# Fitting a nanobody to a hydrolase's strand and helices

An exposed protein strand poses a double chemical problem: its backbone needs hydrogen-bond partners, while the nonpolar side chains around it need shelter from water. This site on an alpha/beta fold hydrolase from Gammaproteobacteria offers such a strand, flanked by helices that mix hydrophobic and polar residues.

Target sequence: MPLYPEVPPRLKAAERFLKQKGVKTLVIVAHSQGATMSSYYLSRNTNDIQGFVAIGMGATQKDSDVNSSISLKTINIPVLDLYGTDDLPGVLETAELRKQAAAHNPQYSQKVIQGANHFFDEMNDELVVAVADWSQQF

Starting nanobody: QVQLVESGGGLVQAGGSLRLSCVVSGSYSNPIFNGWYRQAPGKQRELVAAITGGGSPHYVDSVKGRFTISKDNAKKTVYLQMNSLKPEDTADYFCNLFVAEVIFQLVWGQGTQVTVSS

All structures and binding effects described here are computed, not measured. Residues are numbered sequentially along each chain, not by an antibody scheme. Each trial alters the current lead, the best design so far, and is compared with it.

## The strand-pairing stretch of CDR3, and CDR2

What does F104Y + Q105E do to the starting design?

It brings a large predicted loss. In the current lead, binder Phe104 forms a backbone hydrogen bond with target Val27 and rests against target Val27 and Val29, while binder Gln105 touches target Val23. The variant has no reliable modelled placement, and this trial alone cannot separate the changes.

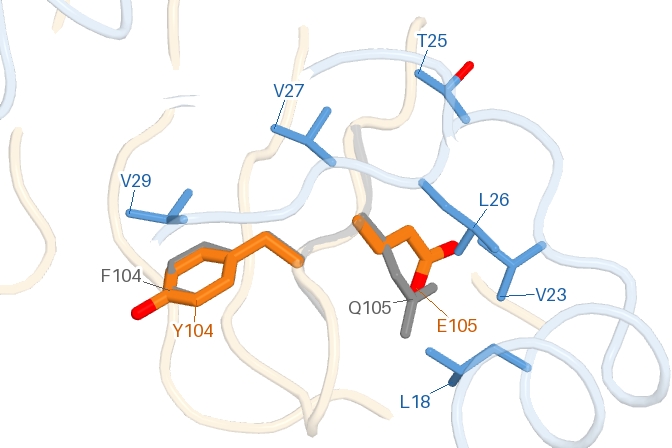
F104Y + Q105E near target Val23, Val27 and Val29, with old side chains gray, new ones orange and target residues blue. These views use one predicted model apiece and draw its polar contacts as dashes; only those that persist from model to model count as bonds in the text.

How does S56N + F104Y fare?

Predicted binding is about level, so the current lead stays. Binder Asn56 hydrogen-bonds to target Asp125 as serine did, and binder Tyr104 keeps phenylalanine's strand contacts. Elsewhere, binder Leu47 gains target Ala132 and binder Ile103 loses target Val27. Either aromatic ring appears to suit position 104.

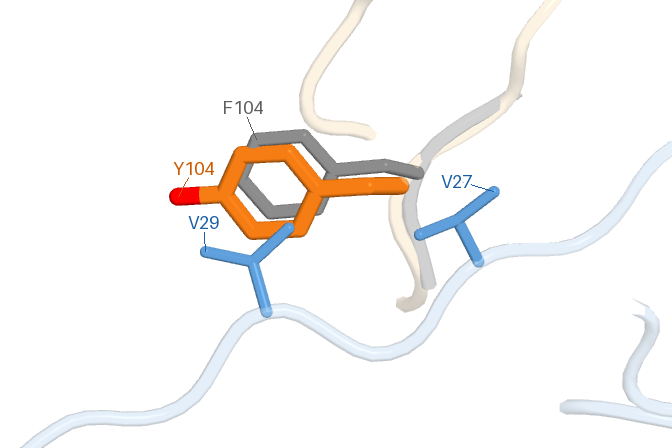
F104Y beside target Val27 and Val29.

What happens with Q105E alone?

The predicted loss is large. Binder Gln105 lies against target Val23, but with glutamate no convincing complex emerges. The two side chains are similar in shape, so the likely cost is bringing a charge beside a nonpolar patch. This change could account for the first trial's result.

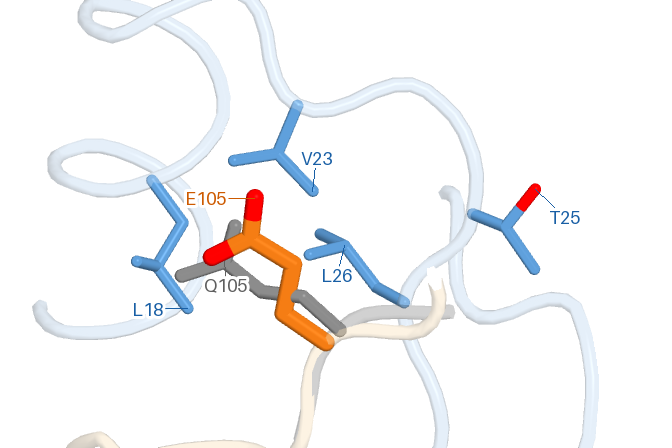
Q105E among target Leu18, Val23, Thr25 and Leu26.

How does the interface respond to T52I?

It suffers a large predicted loss. Binder Thr52, in CDR2, sits against Val128 on a target helix, whereas the variant cannot be placed with confidence. Isoleucine might seem a natural partner for valine, but its added bulk may not fit, or threonine's hydroxyl may matter to the loop.

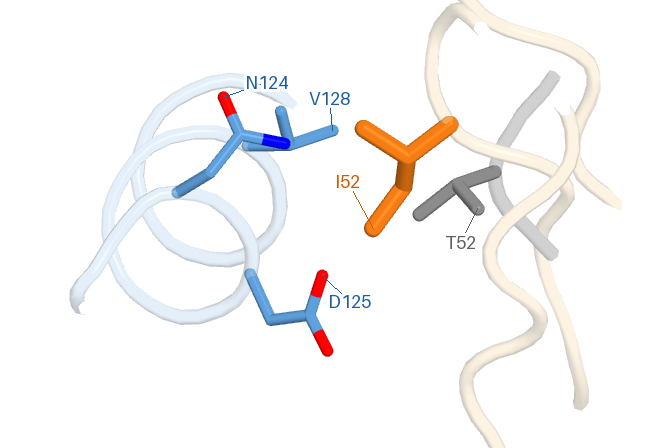
T52I near target Asn124, Asp125 and Val128.

What follows from A50E + L106Q?

A large predicted loss follows, leaving the binding geometry uncertain. In the current lead, binder Ala50 in CDR2 only grazes target Ala132. Binder Leu106 pairs its backbone with target Thr25 and nestles among target Thr25, Ser135 and Phe138. A charge in tight quarters or an amide replacing a hydrophobic group could each be costly.

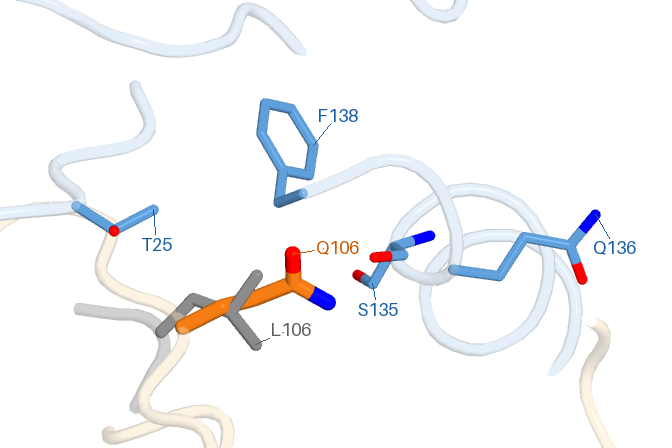
L106Q, overlaid on the earlier design's pose, with target Thr25, Ser135, Gln136 and Phe138.

## CDR3 and the margins of the interface

What is the effect of P31V + Q105K?

The pair gives a predicted loss. Binder position 31, in CDR1, has no lasting target contact with either residue. Binder Lys105 still touches target Val23, but nearby binder Ile103 loses target Ala14, Glu15 and Val27. The new charge or the missing proline may shift how the loops sit.

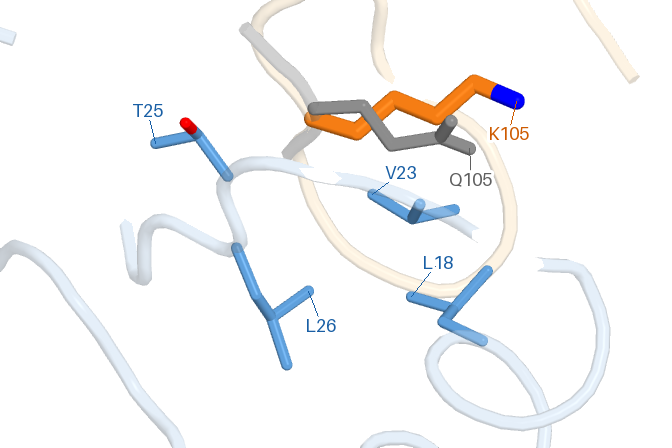
Q105K with target Leu18, Val23, Thr25 and Leu26.

Where does A100S + F104Y leave the design?

It yields a predicted gain, and both changes enter the current lead. Binder position 100 makes no steady contact before or after, Tyr104 retains the contacts with target Val27 and Val29, and binder Ile103 loses target Val27. These contacts do not explain the gain, and neither change is tested alone.

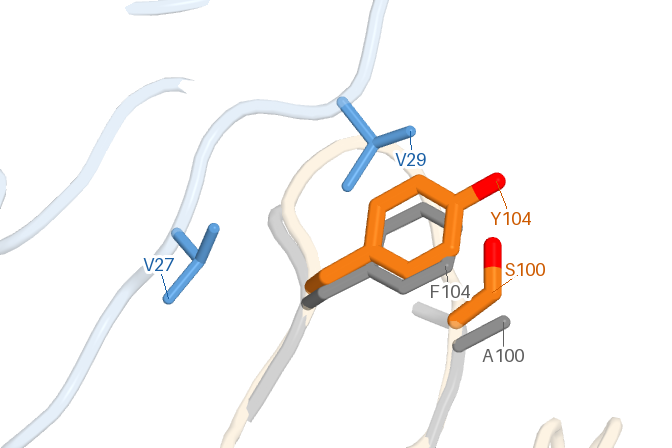
A100S + F104Y with target Val27 and Val29.

With Ser100 and Tyr104 in the binder, what does Q105E do?

Again there is a large predicted loss. Glutamine's contact with target Val23 gives way to a complex that cannot be modelled reliably. The neighboring changes seem to make the charge no easier to accommodate.

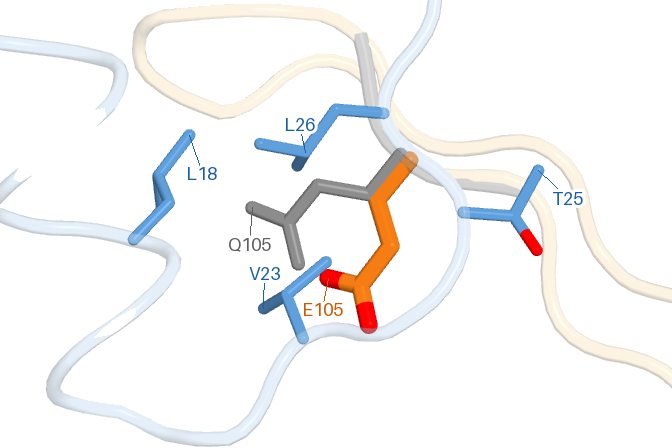
Q105E near target Leu18, Val23, Thr25 and Leu26.

## The hydrophobic surface between strand and helix

How does F33M compare with the current lead?

It shows a large predicted loss. Binder Phe33, in CDR1, covers Val128, Val131 and Ala132 on the target helix, while the methionine variant finds no dependable position. Methionine is also hydrophobic, but a flexible chain probably cannot replace a broad, rigid ring over these small side chains.

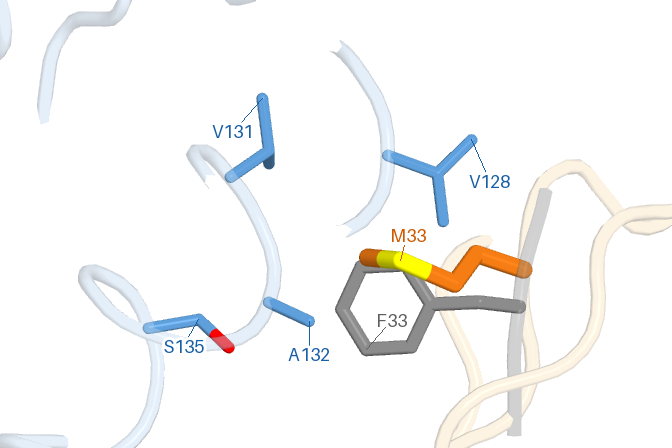
F33M facing target Val128, Val131, Ala132 and Ser135.

What comes of Q105V + L106W?

The result is a large predicted loss, with no trustworthy structure to inspect. Tryptophan may overfill the space that binder Leu106 occupies among target Thr25, Ser135 and Phe138. Alternatively, short, branched valine may meet target Val23 less well than glutamine does.

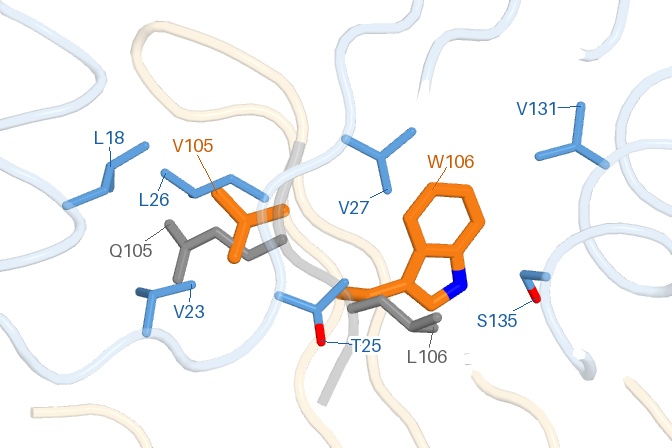
Q105V + L106W near target Val23, Thr25, Val27 and Ser135.

And what of F98L + L106M?

Together they cause a large predicted loss. Binder Phe98, in CDR3, bridges the target's strand at Val27 and Val29 and its helix at Val131, and binder Leu106 reaches target Phe138. The variant's contacts are unresolved. Both replacements remain nonpolar, which suggests that shape matters as well as hydrophobicity.

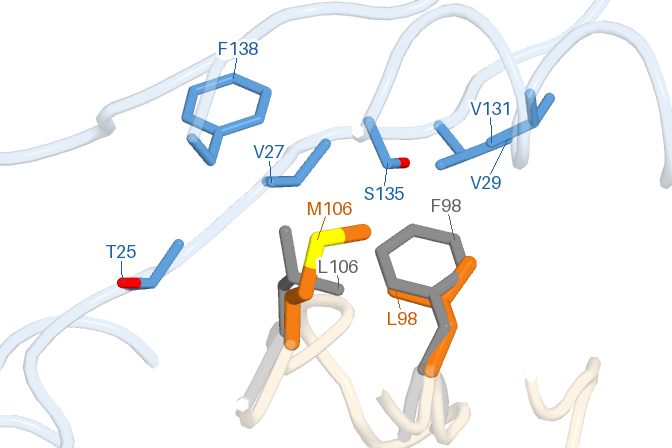
F98L + L106M with target Thr25, Val27, Val29, Val131 and Phe138.

How does Y104F + Q105E turn out?

It ends in a large predicted loss. The current lead's contacts with target Val23, Val27 and Val29 have no reliable counterpart in the variant. Since phenylalanine serves at binder position 104 in the starting design, and Q105E is harmful alone, glutamate is the likelier cause.

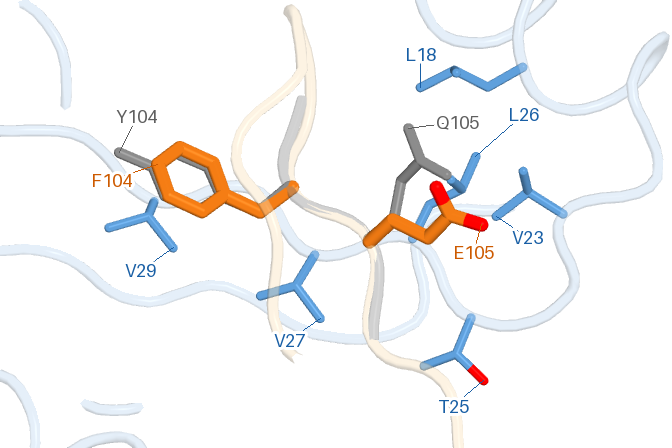
Y104F + Q105E beside target Val23, Val27 and Val29.

What does F33I do at the helix?

A large predicted loss results, and the binder's placement becomes unclear. Isoleucine presumably cannot span target Val128, Val131 and Ala132 as binder Phe33 does. With both a flexible and a branched substitute faring poorly, the ring itself appears important.

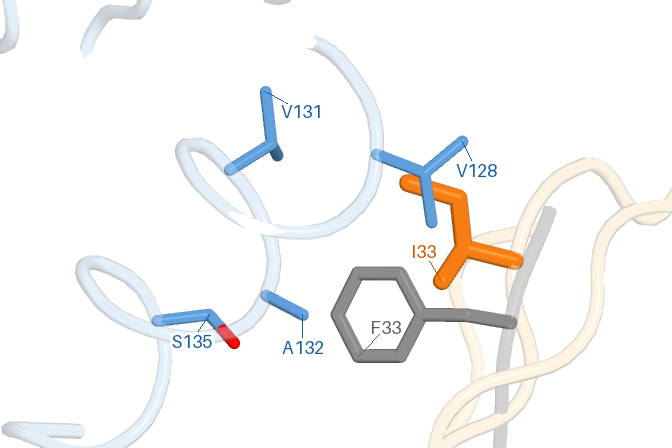
F33I facing target Val128, Val131, Ala132 and Ser135.

What happens when F98I is the only change?

This too produces a large predicted loss, without a credible bound arrangement. Isoleucine is probably too short to reproduce the bridge that binder Phe98 makes across target Val27, Val29 and Val131. The same reasoning would fit the earlier leucine at this position.

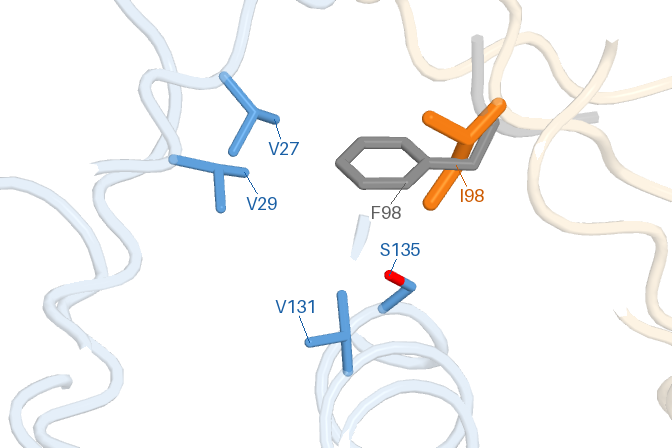
F98I, overlaid on the earlier design's pose, with target Val27, Val29, Val131 and Ser135.

## CDR3 beside the target's N-terminal helix and loop

What difference does I103L make?

It delivers a predicted gain and joins the current lead. In this comparison, binder Ile103 touches target Leu18 and Leu26, while Leu103 also reaches target Ala14 and Glu15. Leucine branches farther from the backbone, which may fit the space between helix and strand better. In the binder's framework, Tyr37 gains a hydrogen bond to target Ser135, and Trp108 gains one to the backbone of target Phe138.

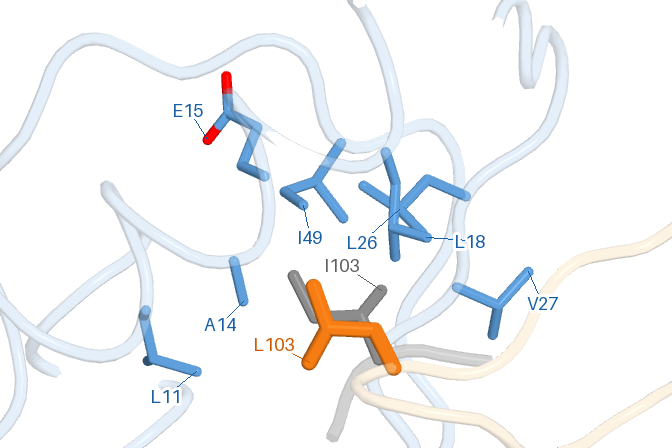
I103L among target Ala14, Glu15, Leu18 and Leu26.

How does S29T + Q105E affect this design?

The predicted loss is large, so neither change is kept. Binder position 29, in CDR1, has no steady target contact either way, and binder Glu105 still touches target Val23. Binder Val102 gains target Phe17, while binder Trp108 loses its hydrogen bond to target Phe138. Earlier trials point to glutamate, suggesting that a contact can persist even when its chemistry is unfavorable.

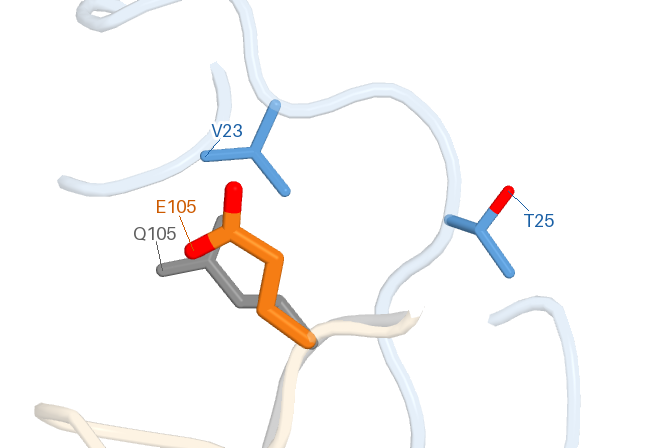
Q105E beside target Val23 and Thr25.

## The interface as a whole

The best design carries A100S + I103L + F104Y. It shows a large predicted gain over the start, and its interface is modelled with moderate confidence.

Final nanobody: QVQLVESGGGLVQAGGSLRLSCVVSGSYSNPIFNGWYRQAPGKQRELVAAITGGGSPHYVDSVKGRFTISKDNAKKTVYLQMNSLKPEDTADYFCNLFVSEVLYQLVWGQGTQVTVSS

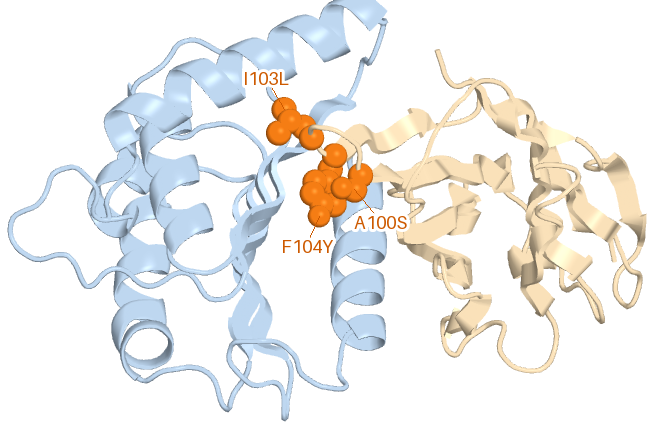
The final complex, with the target pale blue, the binder pale orange and side chains that differ from the start as orange spheres.

The predictions favor a binder whose CDR3 pairs with the target's strand, with the backbones of positions 104 and 106 bonded to target Val27 and Thr25. Around this pairing, they favor phenylalanine at binder positions 33 and 98 to cover the valine-rich surface, leucine at 103 between helix and strand, and an aromatic ring at 104, where tyrosine does best in company with Ser100. Binder Tyr37, Arg45, Asn96 and Trp108 add modelled hydrogen bonds near the target's C-terminus.

They also favor keeping the binder's small Thr52, neutral Gln105 and hydrophobic Leu106, although the evidence for Leu106 comes only from paired changes. What they argue against is a charge at 105, especially glutamate, a bulkier isoleucine at 52, and nonaromatic substitutes for the rings at 33 and 98.